# A minibinder against a YCII-related domain

The binder covers a surface that runs from a helical, partly hydrophobic patch across a polar loop to the neighbouring strands. That surface belongs to a YCII-related domain-containing protein from Alcanivoracaceae, and the binder is a helical chain of 63 residues. All structures here are computed, and every verdict on binding comes from a prediction, with nothing measured.

Target sequence: MKYLCLVYIDEQRLAALPRQALDRLAADSAAYDSALQQRHCVLDARCLRSAQLATTVRPGHPDANVPLITDGPYADTSEQLSGYMLIEAGDLDQAIRIAAQIPAGALGCVEIRPLGP

Starting binder: SDEEVEALMEEFRPMVGEDKGLITIAFSEKLKKLGKSKKEIQALADELEKKLEEEKKKKKLNQ

Folding the sequences together gives this model.
Amino acid sequence: MKYLCLVYIDEQRLAALPRQALDRLAADSAAYDSALQQRHCVLDARCLRSAQLATTVRPGHPDANVPLITDGPYADTSEQLSGYMLIEAGDLDQAIRIAAQIPAGALGCVEIRPLGP
Amino acid sequence: SDEEVEALMEEFRPMVGEDKGLITIAFSEKLKKLGKSKKEIQALADELEKKLEEEKKKKKLNQ
Repeated sequence: MKYLCLVYIDEQRLAALPRQALDRLAADSAAYDSALQQRHCVLDARCLRSAQLATTVRPGHPDANVPLITDGPYADTSEQLSGYMLIEAGDLDQAIRIAAQIPAGALGCVEIRPLGP
Repeated sequence: SDEEVEALMEEFRPMVGEDKGLITIAFSEKLKKLGKSKKEIQALADELEKKLEEEKKKKKLNQ
């Protein structure tokens, strides 16, 4: 079963970390990603750029042919989508165990979405 | 100021970015607090990521 783990992070909390804590979090995140890769349970994973660099597009009605384009992320929230991990897991319980150990998730949350067919 | 941006770049430049994404996000948020525009932040984040990759290659060669 494939699950998409959406990692949401409070970027202000991340930036407020002391340098040593940021270094440790980055190292722990890379180590966990490597460990999951060696177990062959990660199909794809990427960290995104800051949500402030996002662009939101609303295509509009097809007949209108005029999209609405705005700077910034879709949601105006403290926790912003900052990364994803596509995993293979036997069930949701296993997906939860994988997601719970994502180091950066401690600065926000991890949303687990099963993939559609 | 430009001097503050350069100091921030040098602070982050030697960080061994095993996960460059988190480091780059933190850097970008600090640039926002310095009043940098989206375009400036994008360009400086690209520059930082390039420098982090260069540092990773140097350490690999020295091992």

At the outset, the binder's first helix and following loop lie near target Arg19, Leu22 and Asp23. Its second helix crosses from target Leu25 and Ala104, past Leu14 and Ala15, to Gln52, and its third meets target Arg49, Leu53 and Asp71. Each mutant is built on the current lead and compared with it.

## Along the helical faces

The first mutant, Q42A, is predicted to bind better and becomes the current lead. Binder Gln42, in the third helix, rests against target Leu53, and alanine keeps that contact, while binder Ala26 now also reaches target Ala15. A small nonpolar side chain plausibly suits the leucine better than a long polar one.

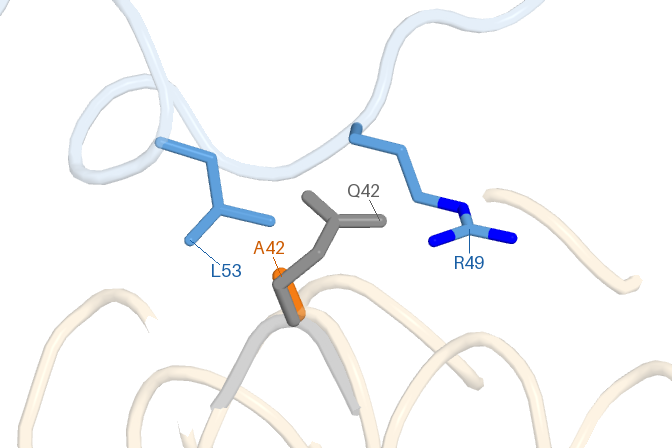
Q42A beside target Arg49 and Leu53, with the old side chain gray, the new one orange and target residues blue. Dashes in these pictures mark polar contacts in a single prediction; the text follows the consensus of the predictions, so the two can differ.

With F12L/T24A/K30R, predicted binding is worse. In the first helix, leucine loses the hold Phe12 has on target Leu22. In the second, Ala24 only grazes target Arg49, which threonine lies against, and Arg30 lacks the lysine's hydrogen bond to the backbone of target Ala15. Any of these losses could be responsible.

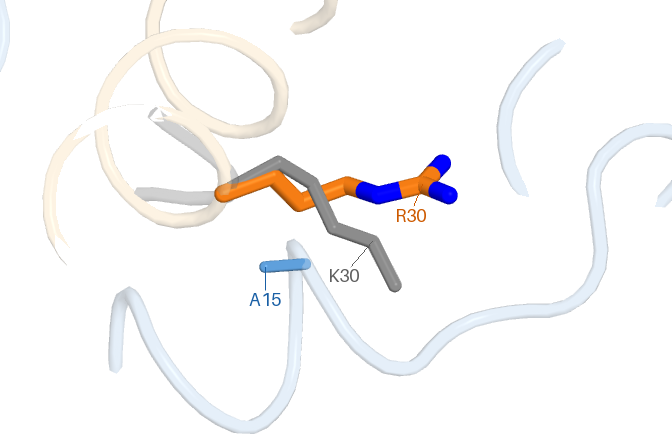
K30R next to target Ala15.

A26V/E29L/A42E is also expected to bind worse. In the second helix, Val26 keeps the alanine's contacts with target Leu14, Ala15 and Leu22, while Leu29 trades target Gln12 and Ala15 for contact with Glu11. Glu42 puts a charge against target Leu53, a likely poor match, though its effect cannot be separated from the others.

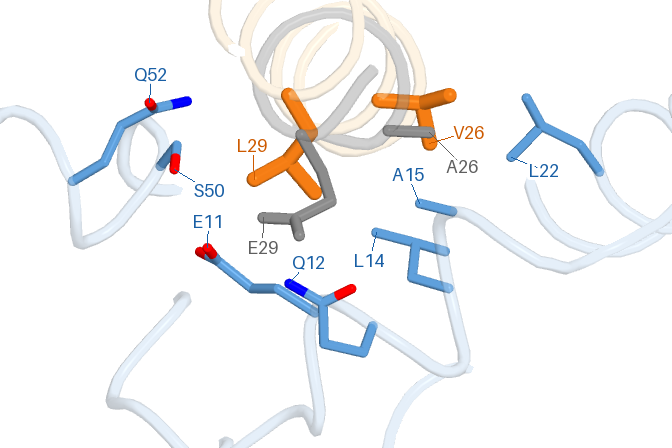
E29L and A26V among target Glu11, Gln12, Leu14, Ala15 and Leu22.

## The binder's loop and its neighbours

E18H gives worse predicted binding. Binder Glu18, in the loop, forms a salt bridge with target Arg19 but sits close to the like charge of Asp23. Histidine gives up the bridge, hydrogen-bonds to Asp23 and reaches target Ala27, while binder Ala26 loses target Ala15. The new hydrogen bonding apparently does not cover the losses.

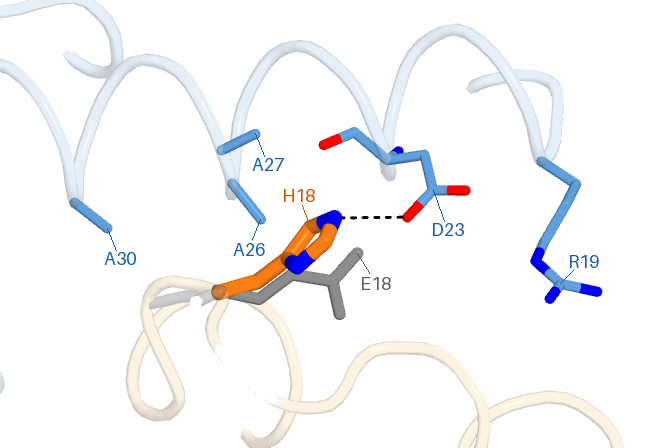
E18H with target Arg19, Asp23, Ala26 and Ala27.

The mutant M15F is likewise predicted to bind worse. In the current lead, the loop's Met15 only brushes target Asp23, and phenylalanine finds no lasting contact at all. Binder Glu18 also loses target Arg19 and Asp23, suggesting that the ring unsettles this version of the loop.

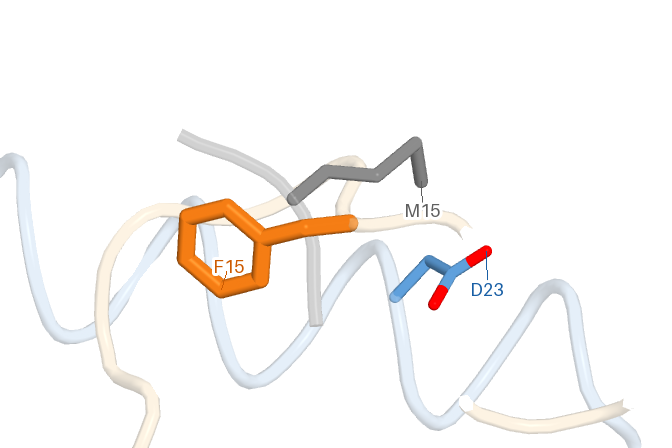
M15F near target Asp23.

For D19Q/L22Q/A45K, the predicted binding is far worse. In the current lead, binder Asp19 makes a backbone hydrogen bond with target Ala26, binder Leu22 nestles against target Leu25 and Ala104, and binder Ala45 touches target Arg49. The mutant cannot be placed reliably, so its contacts are unknown. A polar amide in a hydrophobic site and a lysine facing an arginine are both reasonable suspects.

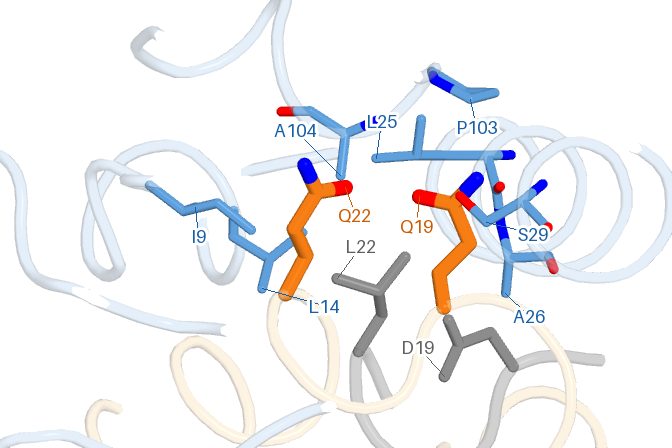
L22Q and D19Q, overlaid on the earlier design's pose, near target Leu25, Ala26, Ser29 and Ala104.

P14R/M15F/E18G is predicted to bind better, and all three replacements pass into the current lead. Arg14, at the end of the first helix, only skims target Arg19, where proline has no steady contact. Gly18 gives up both the salt bridge to Arg19 and the repulsion from target Asp23, and Phe15 now lies against target Arg19, Leu22 and Asp23. Since M15F alone does worse, the ring seems to depend on its neighbours. Removing proline and adding glycine may let the loop seat it.

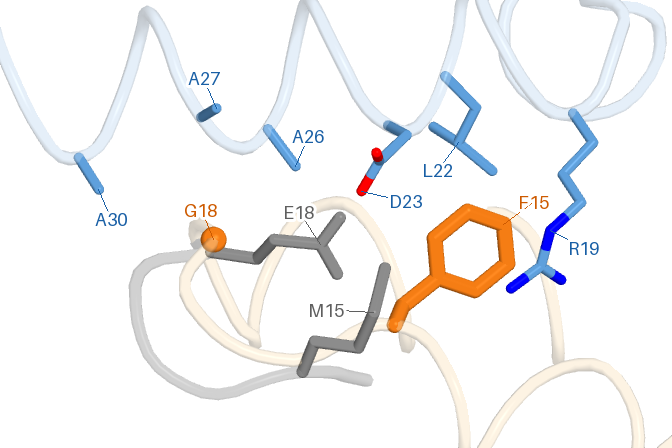
E18G and M15F by target Arg19, Leu22, Asp23 and Ala26.

## Around target Gln52 and the strands

The prediction for F12W/K32L is worse binding. Trp12 still meets target Leu22, and Leu32, in the second helix, still meets target Gln52, as the old side chains do. However, binder Ser28 loses its backbone hydrogen bond with Gln52. Either replacement could have shifted the helix.

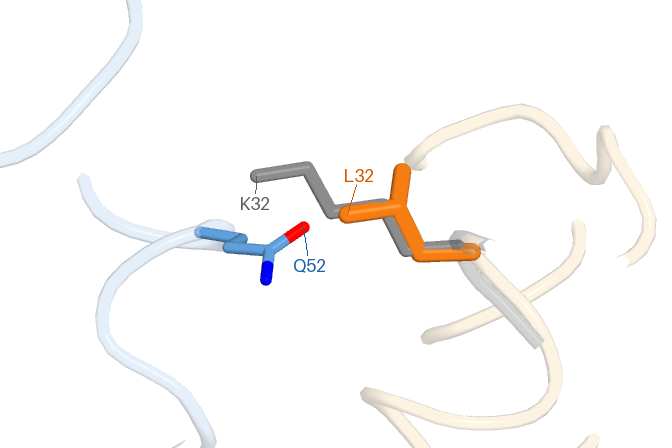
K32L beside target Gln52.

F12A/S28T/K30R comes out far worse in predicted binding. Ala12 no longer reaches target Leu22, Thr28 exchanges the hydrogen bond with target Gln52 for contact with Ser50, and Arg30 again lacks the bond to target Ala15. Binder Arg14 also approaches the like charge of target Arg19. A new hydrogen bond from binder Glu29 to Gln52 evidently cannot offset so many changes.

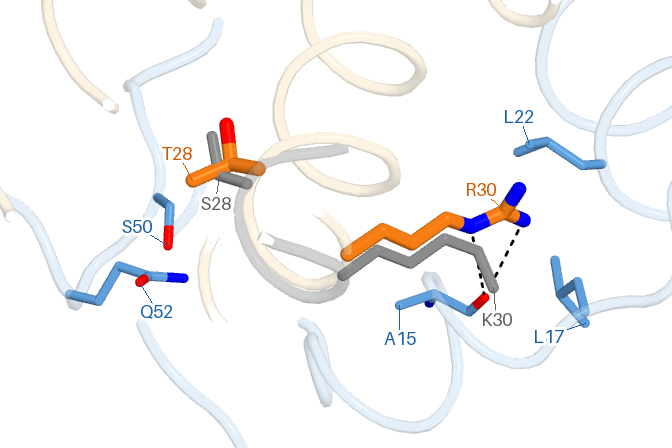
S28T and K30R with target Ala15, Leu17, Ser50 and Gln52.

On its own, E29L leaves predicted binding about the same and is not kept. Leucine removes the like-charge pairing with target Glu11 and touches that residue and Ala15, but loses target Gln12, while binder Lys30 eases away from Ala15. Gains and losses may simply cancel. This hints that the earlier A26V/E29L/A42E suffers from its other replacements, although the background differs.

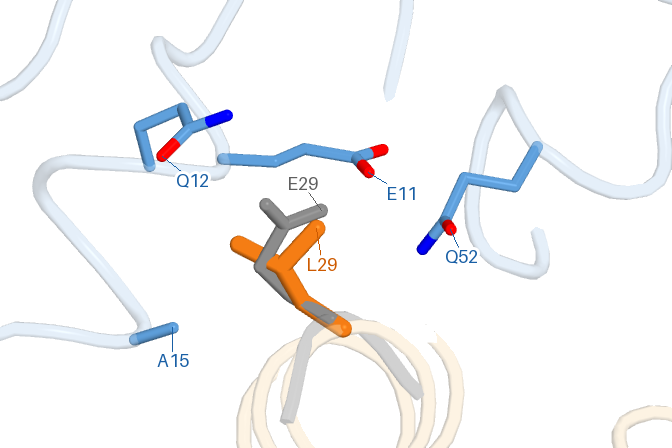
E29L facing target Glu11, Gln12 and Ala15.

K38R makes no real difference to predicted binding either, so lysine stays. From the third helix, Lys38 lies along target Leu53, hydrogen-bonds to Thr55 and the backbone of Ala54, and pairs with Asp71. Arginine preserves all this and adds a bond to the backbone of target Gln52. Either long, positive side chain seems to satisfy the site.

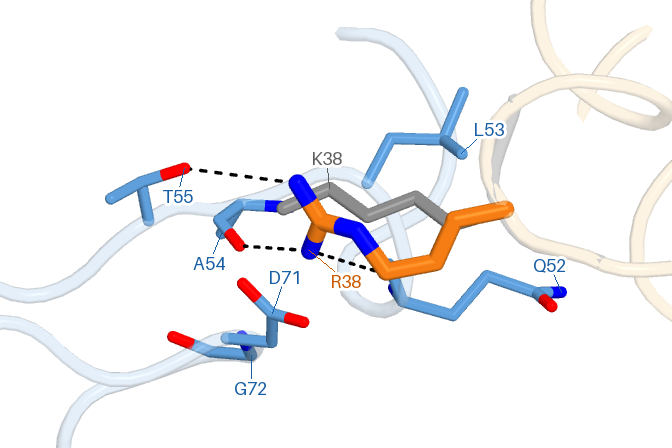
K38R with target Gln52, Leu53, Ala54, Thr55 and Asp71.

Modelled binding is far worse for K32D. Binder Lys32 rests against target Gln52, whereas the aspartate mutant yields no trustworthy placement from which to read contacts. Aspartate is shorter, reverses the charge and is a poorer helix former, and any of these could matter.

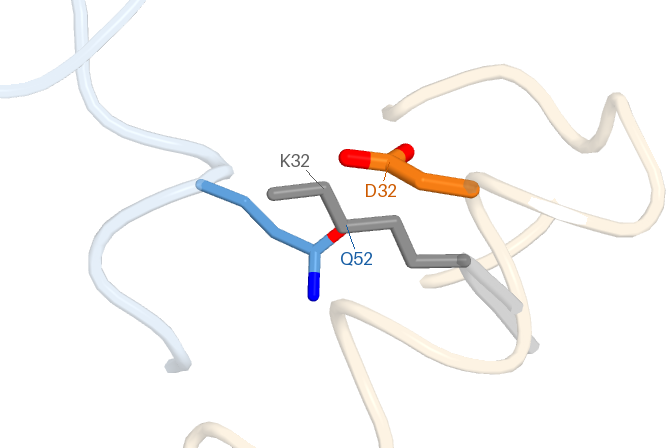
K32D, superimposed on the earlier design's pose, beside target Gln52.

## Around target Arg49 and its loop

T24I/L52M is predicted to bind better and takes over as the current lead. Binder Thr24 by now scarcely reaches target Arg49, whereas isoleucine settles against it, presumably along the nonpolar stem. Binder Ala45 also gains contact with Arg49. Position 52, in the binder's third helix, has no steady target contact as leucine or methionine. Ile24 is thus the more obvious explanation, but an indirect contribution from Met52 remains possible.

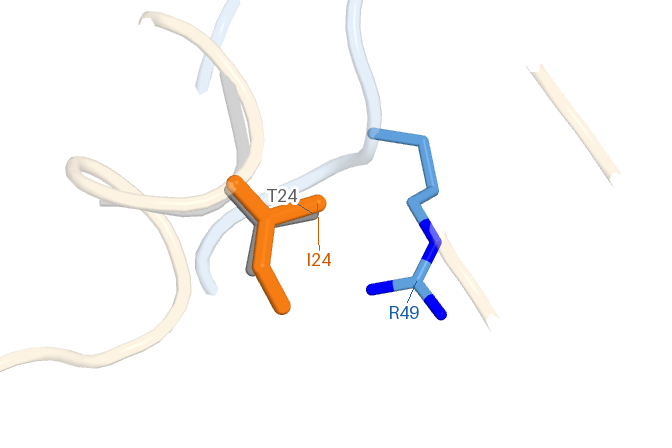
T24I next to target Arg49.

S28D is expected to bind far worse. Aspartate gains a salt bridge to target Arg49 and a hydrogen bond to the backbone of Ser50, but loses the serine's backbone bond with Gln52. Meanwhile binder Glu49 loses its own salt bridge to Arg49, binder Ala45 leaves that arginine, and binder Ala42 leaves target Leu53. The new charge appears to compete for a residue that already holds the third helix.

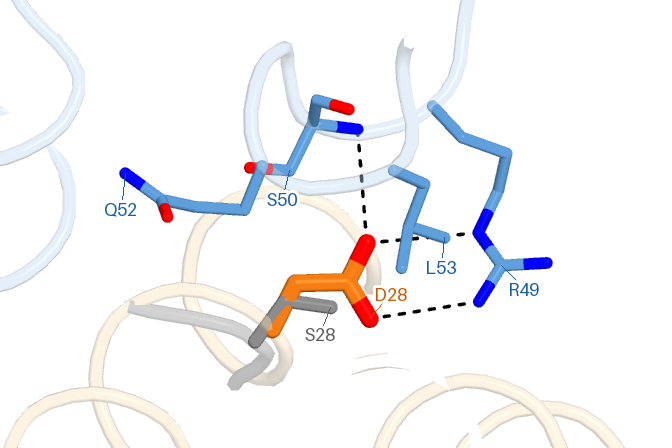
S28D amid target Arg49, Ser50, Gln52 and Leu53.

The pair I25L/K38E is predicted to bind worse. In the second helix, Leu25 keeps the isoleucine's contacts with target Glu11 and Leu14 and adds Ser50. Glu38 loses the lysine's entire network with target Leu53, Ala54, Thr55 and Asp71, and faces Asp71 with a like charge. The charge reversal is the likelier cause, though it is not tested alone.

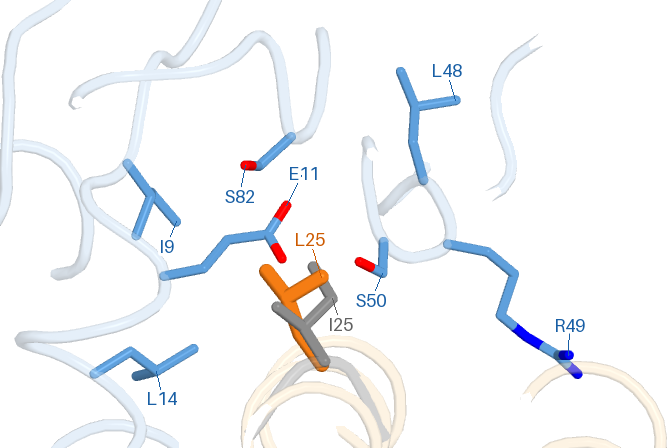
I25L near target Glu11, Leu14, Arg49 and Ser50.

With I24F/K32N, the computed binding is far worse. Phe24 still touches target Arg49, and Asn32 keeps contact with target Gln52 and hydrogen-bonds to it, as does binder Glu29. Yet binder Ser28 loses its bond with Gln52, binder Ile23 leaves target Ala26, and binder Ala45 leaves Arg49. The bulkier ring or the shorter amide may displace the second helix.

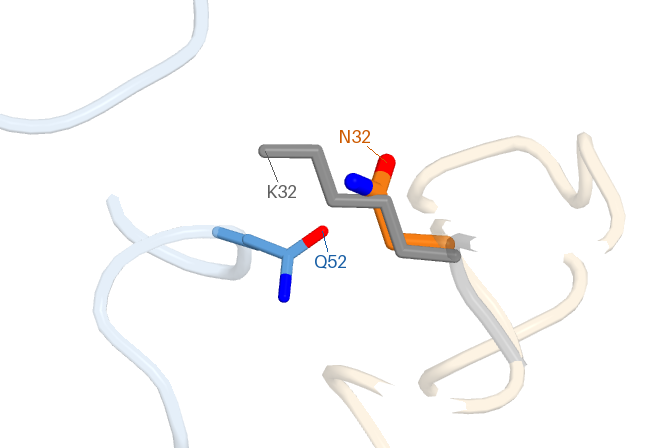
K32N beside target Gln52.

## What the target's surface favors

The best design carries P14R/M15F/E18G/T24I/Q42A/L52M. It has a confidently modelled interface and is predicted to bind far better than the starting binder.

Final binder: SDEEVEALMEEFRRFVGGDKGLIIIAFSEKLKKLGKSKKEIAALADELEKKMEEEKKKKKLNQ

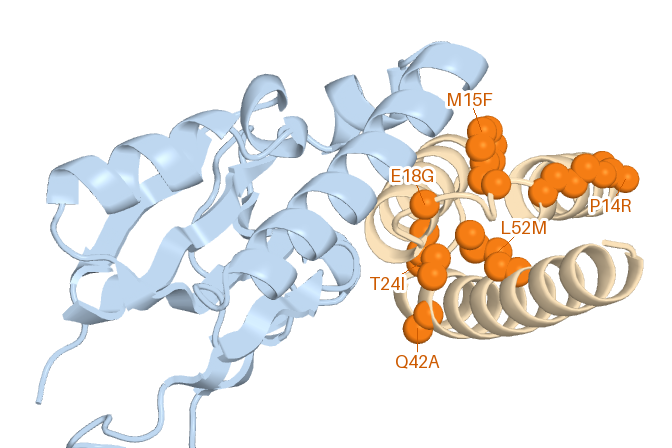
The final complex, with the target pale blue, the binder pale orange and side chains that differ from the start as orange spheres.

On the target's helical patch, the predictions favor hydrophobic coverage. Binder Phe12 and Ile23 meet target Leu22, binder Leu22 meets target Leu25 and Ala104, and binder Ile25 and Ala26 meet target Leu14. Binder Lys30 adds a hydrogen bond to target Ala15. Every mutant altering Phe12, Leu22 or Lys30 does worse, though always alongside other replacements. Binder Phe15 is favored only in the company of Arg14 and Gly18.

At target Gln52, the predictions favor binder Ser28 with its backbone hydrogen bond, and Lys32 beside it. Around target Arg49 they favor nonpolar Ile24 and Ala45, with the acidic Asp46 and Glu49 supplying salt bridges. Target Leu53 is well served by binder Ile41 and a small Ala42, and target Asp71 by lysine or arginine at binder position 38. Binder position 29 accepts glutamate or leucine.

The predictions argue against aspartate at binder positions 28 and 32 and, less directly, against an acid at 38 or a polar residue at 22. An added hydrogen bond or salt bridge is a poor trade here when it displaces contacts that already seat the helices.